A lone phenylalanine was the only aromatic residue in the binding site, a mostly helical surface of aliphatic and charged side chains. The target was a DUF1484 family protein from Burkholderia, possibly one domain of it, and the binder was a 91-residue helical minibinder. No measurements entered this account; every structure and outcome was predicted.

Target sequence: MNILIGAIREAHSETLRAIDRAGTILQSDPEFGVLLGRLQECHTALQEVENQAVRIKSRCDQDTEH

Starting binder: MSIEDLSSEEIKKIFKKAFDELKKLKKNIKDPKKSELIDDMINIFEKLLKLFDYVIDEDDEDEEEYNEYMIKKLNKAMNAIIEAFILIIAR

Predicted starting complex, target first:
């Protein structure tokens, strides 16, 4: 579970960096909005995956009470 | 044949094959700023494929509904990256 959450956060962090780079590199391109929108869709999906994985980890930690 | 009829492993293989073909087109990109963003997308997609493997391997009977949710979101993320890649290459 901790390895999975770490991997999700790495992919999420890379997506956020790509969004930031796209914003600074493609600002003058009229089609920038569509590209940025696709990257933000990836970001949203990864946030939802991260939230779900964290929720499951919290349940597993409680179930392993001493 | 619709994607709904495919197993998670078959879906992963389709995404990987499509992405491998898109990576070959990176060589045609001359704009260094576009090339840099493409490198970001390659890194993201490779991490998404690893996440997909983690979720498939964690297909536990106790968490079956959770695994479907995770796979659905990862499919959305991978499709979004492929569409972004196509947009950069087309321009």
């Amino acid at each position: 579970m901790n390895i999975l959450i770490g991997a999700i956060r790495e992919a999420h962090s890379e997506t956020l960096r790509a969004i930031d780079r796209a914003g600074t590199i493609l600002q003058s391109d009229p089609e920038f909005g569509v590209l940025l929108g696709r990257l933000q869709e990836c970001h949203t999906a990864l946030q939802e995956v991260e939230n779900q994985a964290v929720r499951i980890k919290s349940r597993c930690d409680q179930d392993t009470e001493h | 044949m619709s994607i709904e009829d495919l197993s998670s492993e078959e879906i992963k293989k389709i995404f990987k094959k499509a992405f491998d073909e898109l990576k070959k087109l990176k060589k045609n990109i001359k704009d260094p700023k576009k090339s840099e963003l493409i490198d970001d997308m390659i890194n993201i997609f490779e991490k998404l494929l690893k996440l997909f493997d983690y979720v498939i391997d964690e297909d536990d009977e106790d968490e079956e509904e959770y695994n479907e949710y995770m796979i659905k979101k990862l499919n959305k993320a991978m499709n979004a990256i492929i569409e972004a890649f196509i947009l950069i290459i087309a321009r």

Each candidate was built on the reference, the best design up to that point, and compared with it. All swaps were in the binder.

## Candidate 1: S7K/N67L/Y69F

Binder Y69, on helix 3, lay against target Q52, while S7 on helix 1 and N67 on helix 3 had no lasting contact. The three swaps left a stronger predicted binder, which became the reference.

F69 kept target Q52 and added E48 and V49, and binder Y66 gained a hydrogen bond to the target's V49 backbone. Binder K7 and L67 stayed out of the interface. Losing the hydroxyl may have let the ring settle against the valine, though no swap was tested alone.

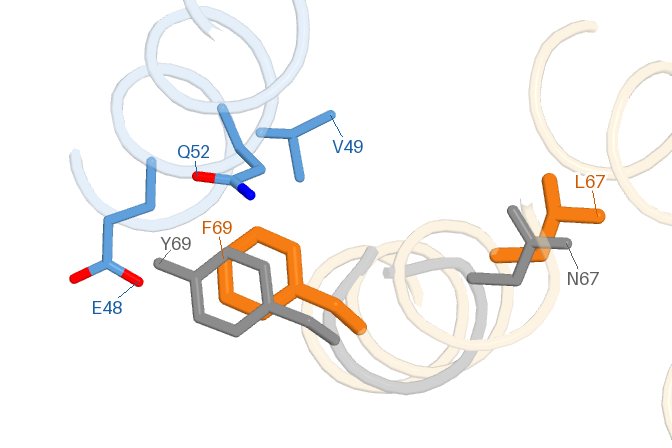
Y69F and N67L are shown with target E48, V49 and Q52, with old side chains in gray, new ones in orange and target residues in blue. In every panel, a dashed line is a polar contact in that particular model; some don't hold up in repeat predictions, and the text doesn't count them.

## Candidate 2: A80S

Binder A80, on helix 3, rested against target R38. According to the prediction, the A80S variant bound about as well as the reference, and it was not kept.

S80 hydrogen-bonded to target E41 and touched C42. The new bond may only have repaid the cost of taking a hydroxyl out of water.

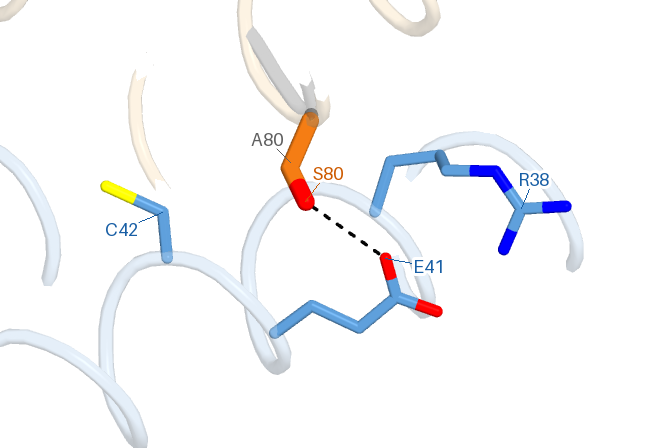
A80S is shown with target R38, E41 and C42.

## Candidate 3: A84E

Binder A84, on helix 3, just grazed target L35 and R38. According to the prediction, A84E made the binder worse at holding the target, so the reference stood.

E84 reached target V34, L35 and R38, but its binder neighbors E83 and L87 lost their packing with target R38 and V34, respectively. A long, charged side chain probably crowded a partly hydrophobic spot better suited to a methyl group.

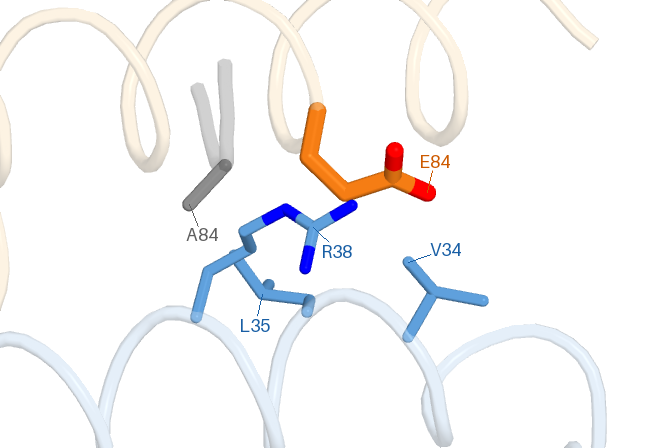
A84E is shown with target V34, L35 and R38.

## Candidate 4: R91Q

The binder's last residue, R91, formed salt bridges with target D29 and E31. With R91Q introduced, predicted affinity held about steady, and the arginine stayed.

Q91 hydrogen-bonded to target D29, and binder L87 picked up target L35. Salt bridges at a mobile chain end are often worth little, which may explain why these could be traded away.

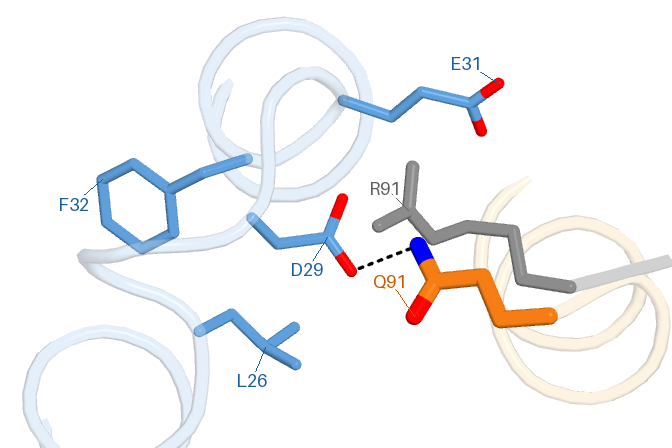
R91Q is shown with target D29, E31 and F32.

## Candidate 5: D40S/I44T/K50I/L51A

On binder helix 2, D40 formed a salt bridge with target R21 but sat near the like-charged E14. Binder I44 touched target E14 and T15, binder L51 touched target A7 and I8, and K50 had no steady partner. Computed affinity rose above the reference, and all four swaps were carried forward.

S40 hydrogen-bonded to target R21, while T44 touched target A11 and bonded to the T15 backbone. I50 took up target A7 as the shorter A51 almost left the surface. Binder L37 also gained target I25 and F32. Less charge repulsion and a closer fit against the target's alanines were plausible reasons, but the swaps' contributions could not be separated.

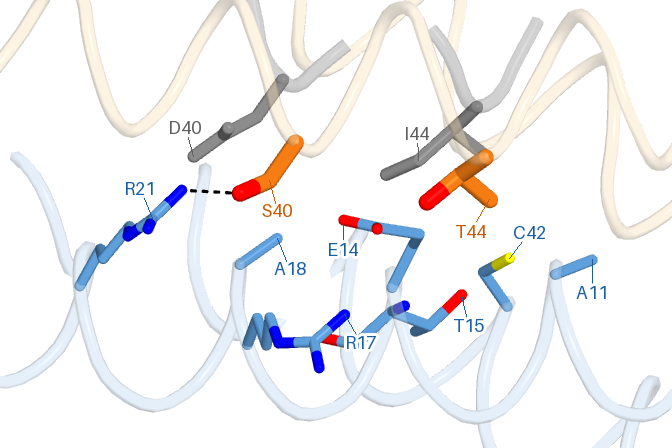
D40S and I44T are shown with target A11, E14, T15, A18 and R21.

## Candidate 6: L74A/L87I/R91F

On binder helix 3, L74 touched target V49 and L87 touched target V34 and L35; the terminal R91 paired with target D29 and E31. Introducing these swaps was predicted to lower binding sharply, and they were dropped.

The binder could not be placed reliably, so there were no new contacts to read. Shortening one leucine and reshaping another may have undermined the helix's hydrophobic face, though the phenylalanine could also have contributed.

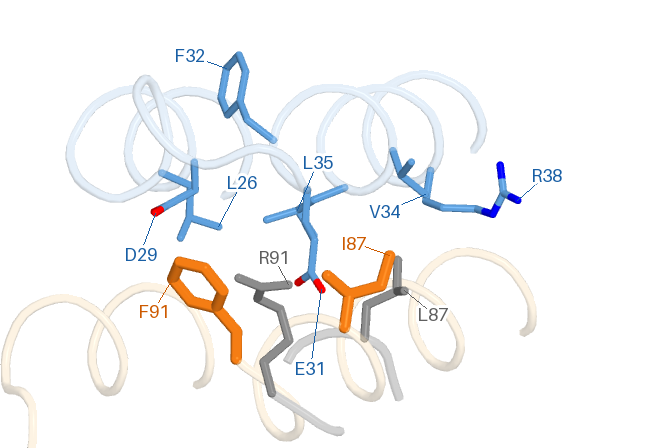
L87I and R91F are shown with target D29, E31, V34 and L35.

## Candidate 7: R91Q

Binder R91 still bridged to target D29 and E31, now in a design with the revised helix 2. R91Q left a stronger predicted binder and entered the reference.

This time Q91 lay against target F32, the lone aromatic, and binder M41 regained a contact with target L39 lost in candidate 5. The same swap had been neutral in candidate 4, so its value apparently depended on the helix 2 changes, perhaps through a slightly different seating around target F32.

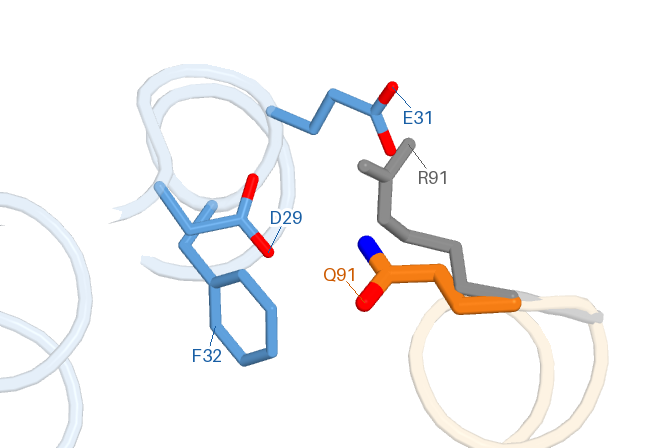
R91Q is shown with target D29, E31 and F32.

## Candidate 8: N43H/K47R/V55Y

Along binder helix 2, N43 touched target E14, K47 lay on target A11 and formed a salt bridge with E10, and V55 met target L4. According to the prediction, this variant bound worse than the reference, and it was set aside.

The new residues kept those partners, and R47 added target A7. However, binder E36 and Y54 lost their hydrogen bonds with target R21 and M1, respectively. The bulkier side chains may have nudged the helix enough to loosen both ends.

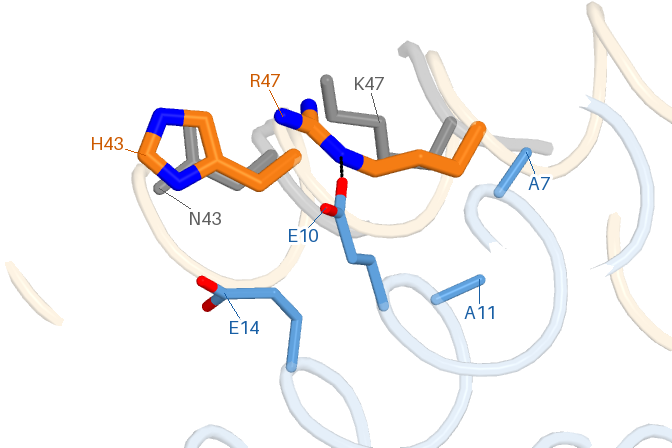
K47R and N43H are shown with target A7, E10, A11 and E14.

## Candidate 9: L48G

Binder L48, on helix 2, spanned target A11 and L46. According to the prediction, L48G made the binder much worse at holding the target, and the leucine stayed.

G48 only brushed target A11 and no longer reached L46. Glycine probably left a cavity in the hydrophobic center of the interface, and its flexibility may also have weakened the helix.

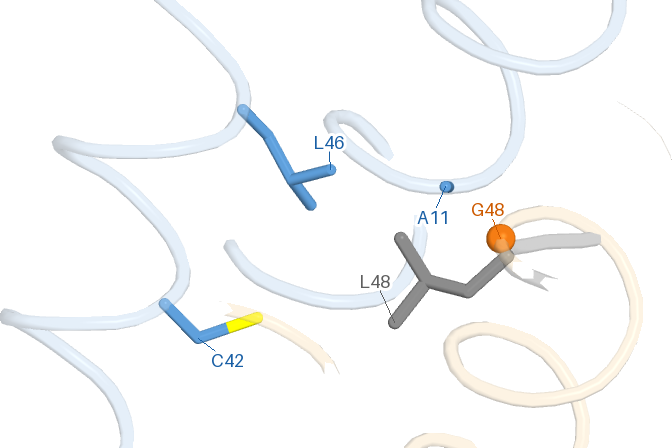
L48G is shown with target A11, C42 and L46.

## Candidate 10: K34L

Binder K34, early in helix 2, leaned on target F32. With K34L introduced, predicted affinity fell steeply, and the swap was discarded.

No dependable bound arrangement emerged, so contacts could not explain the loss. Lysine can lay its flexible carbon chain on an aromatic ring while keeping its charge in water, a combination that leucine presumably could not replace.

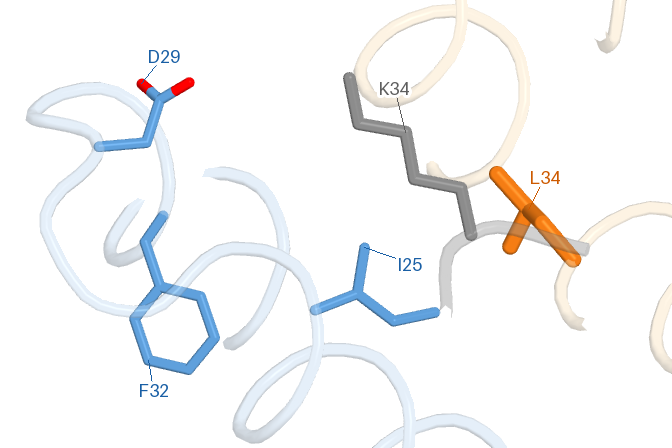
K34L is shown with target I25, D29 and F32.

## Candidate 11: K33E/K34L/Y66E

Binder K33 and K34, on helix 2, touched target I25 and F32, respectively, and Y66 on helix 3 touched target Q52 and I56. The variant's modelled affinity sank far below that of the reference, which stayed in place.

The binder shifted on the target. E33 kept only glancing contacts, L34 moved to target I25 and L26, and E66 added a salt bridge with target R59. K34L had already been damaging alone and was the likeliest cause, leaving the effects of the other two unresolved.

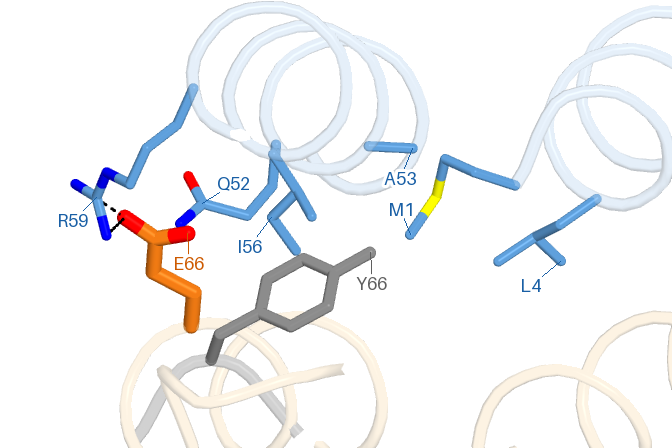
Y66E is shown with target Q52, I56 and R59.

## Candidate 12: T44V/L48F/Y66K/F69I

On binder helix 2, T44 bonded to the target's T15 backbone and L48 met target A11 and L46. On helix 3, Y66 and F69 together covered target E48, Q52 and I56. Introducing the four swaps greatly lowered predicted binding, and none was kept.

The binder's placement was too uncertain to interpret. Valine lacks threonine's hydroxyl, phenylalanine may have overfilled the leucine's space, and two aromatic rings were gone from helix 3; any of these could have mattered.

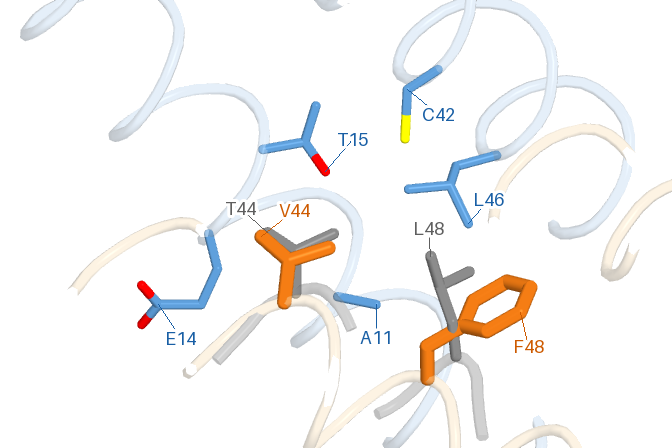
T44V and L48F are shown with target A11, T15 and L46.

## Candidate 13: T44L/I50M/Y66W/M70R

On binder helix 2, T44 contacted target A11 and T15, and I50 touched target A7. On helix 3, Y66 met target Q52 and I56, and M70 met target V49. The swaps left a far weaker predicted binder and were dropped.

L44 lay on target A11, E14 and T15 without the hydrogen bond, and M50 lost steady contact. W66 and R70 both hydrogen-bonded to target Q52, but R70 brought a charged side chain against target L4 and V49. Extra bulk and a partly buried charge may have outweighed the new bonds.

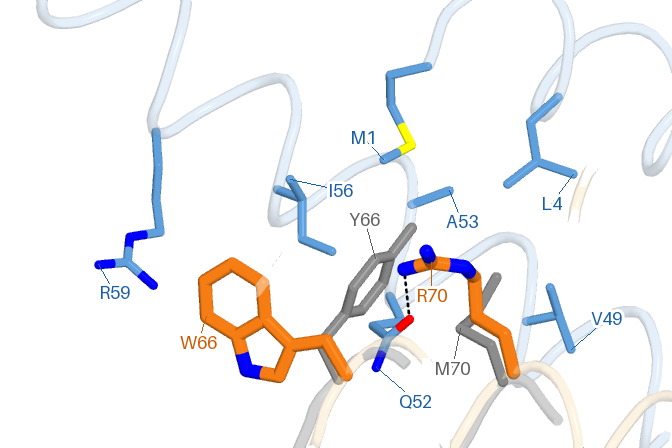
M70R and Y66W are shown with target L4, V49, Q52, I56 and R59.

## Candidate 14: Y54R

Binder Y54, late in helix 2, rested on target L4 and hydrogen-bonded to the M1 backbone. According to the prediction, the Y54R variant bound far worse than the reference, so tyrosine was retained.

R54 touched target I3 and L4 but lacked the backbone bond, and binder T44 lost target A11. This hydrophobic end of the target seemed to prefer a neutral ring with a hydroxyl to a flexible cation.

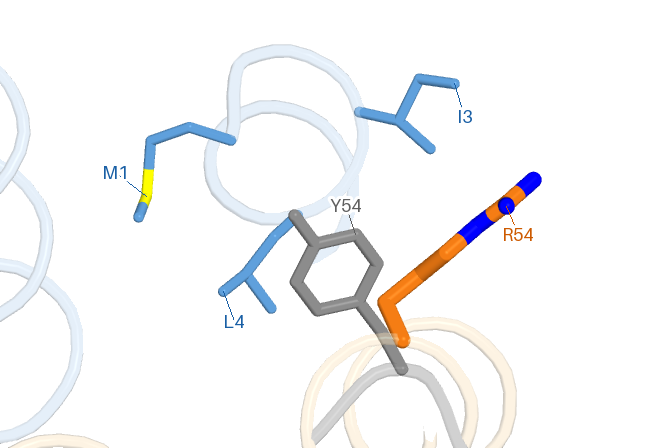
Y54R is shown with target M1, I3 and L4.

## Candidate 15: K73Y/E83A/I88F/Q91V

On binder helix 3, K73 and E83 formed salt bridges with target E48 and R38, respectively. Binder I88 and Q91 both touched target F32. According to the prediction, the swaps made the binder worse at holding the target, and they were not adopted.

Each new residue stayed against its predecessor's packing partners, with F88 adding target L35 and V91 adding target E31. Both salt bridges disappeared, as did one between binder E63 and target R59. The added hydrophobic contact apparently did not make up for the lost charge pairs.

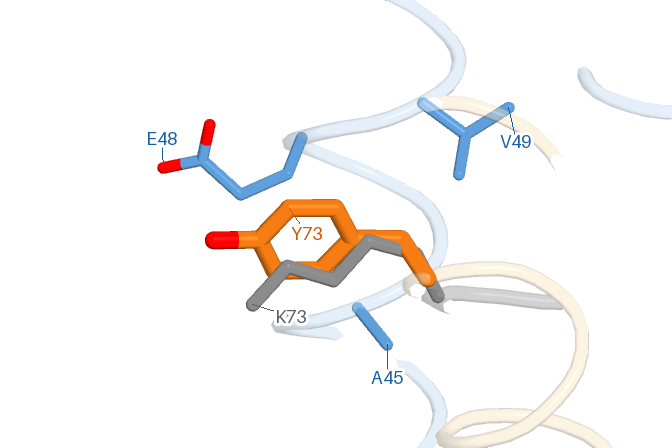
K73Y is shown with target A45, E48 and V49.

## Candidate 16: S40D/K47Q/L48I/I88V

On binder helix 2, S40 bonded to target R21, K47 paired with target E10, and L48 spanned target A11 and L46. I88 on helix 3 touched target F32. With these swaps introduced, computed affinity fell, and the reference was unchanged.

D40 recovered the salt bridge with target R21, but again sat near the like-charged E14. Q47 gave up its charge pair, I48 lost target A11, and V88 moved from target F32 to L35. Poorer charge matching and looser packing probably shared the blame.

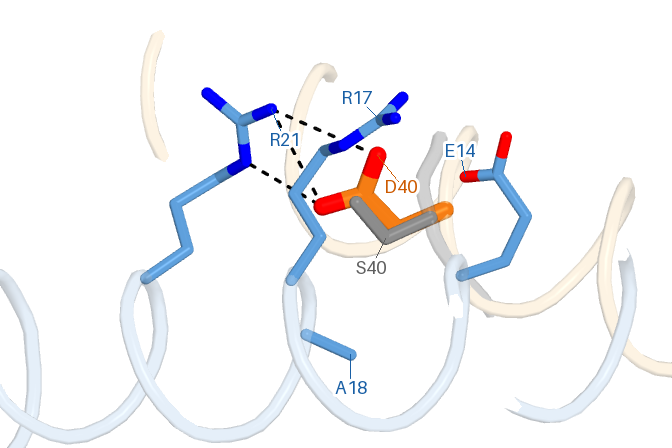
S40D is shown with target E14, R17, A18 and R21.

## The final reference

Candidate 7 was the best design overall, predicted to bind far better than the start. It carried S7K/D40S/I44T/K50I/L51A/N67L/Y69F/R91Q.

Final binder: MSIEDLKSEEIKKIFKKAFDELKKLKKNIKDPKKSELIDSMINTFEKLLIAFDYVIDEDDEDEEEYLEFMIKKLNKAMNAIIEAFILIIAQ

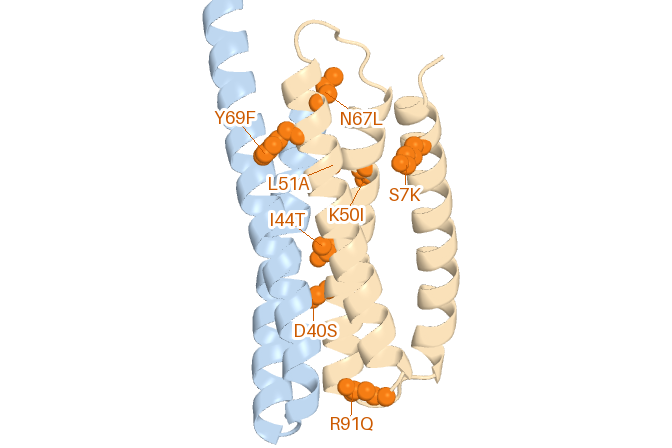
The whole final complex is shown with the target in pale blue, the binder in pale orange and the side chains that differ from the start as orange spheres.

## What the target wanted

The predictions favored a hydrophobic face on binder helices 2 and 3, edged with polar partners. Single swaps gave the clearest evidence: lysine at binder position 34 against target F32, leucine at 48 between target A11 and L46, tyrosine at 54 by target M1 and L4, and a small alanine at 84 by target L35. Position 80 accepted alanine or serine, and glutamine at 91 helped only after helix 2 was revised. Binder L37 made broad contact but was never varied.

Grouped swaps suggested, less firmly, small hydroxyl-bearing residues at binder positions 40 and 44, isoleucine at 50 with alanine at 51, tyrosine at 66 and phenylalanine at 69. They also favored keeping binder K47, K73 and E83 opposite target E10, E48 and R38, respectively.

The predictions disfavored hollowing out the hydrophobic center, adding charges against the target's leucines and valines, placing an acid beside target E14, and replacing the binder's charged edge residues with hydrophobic ones.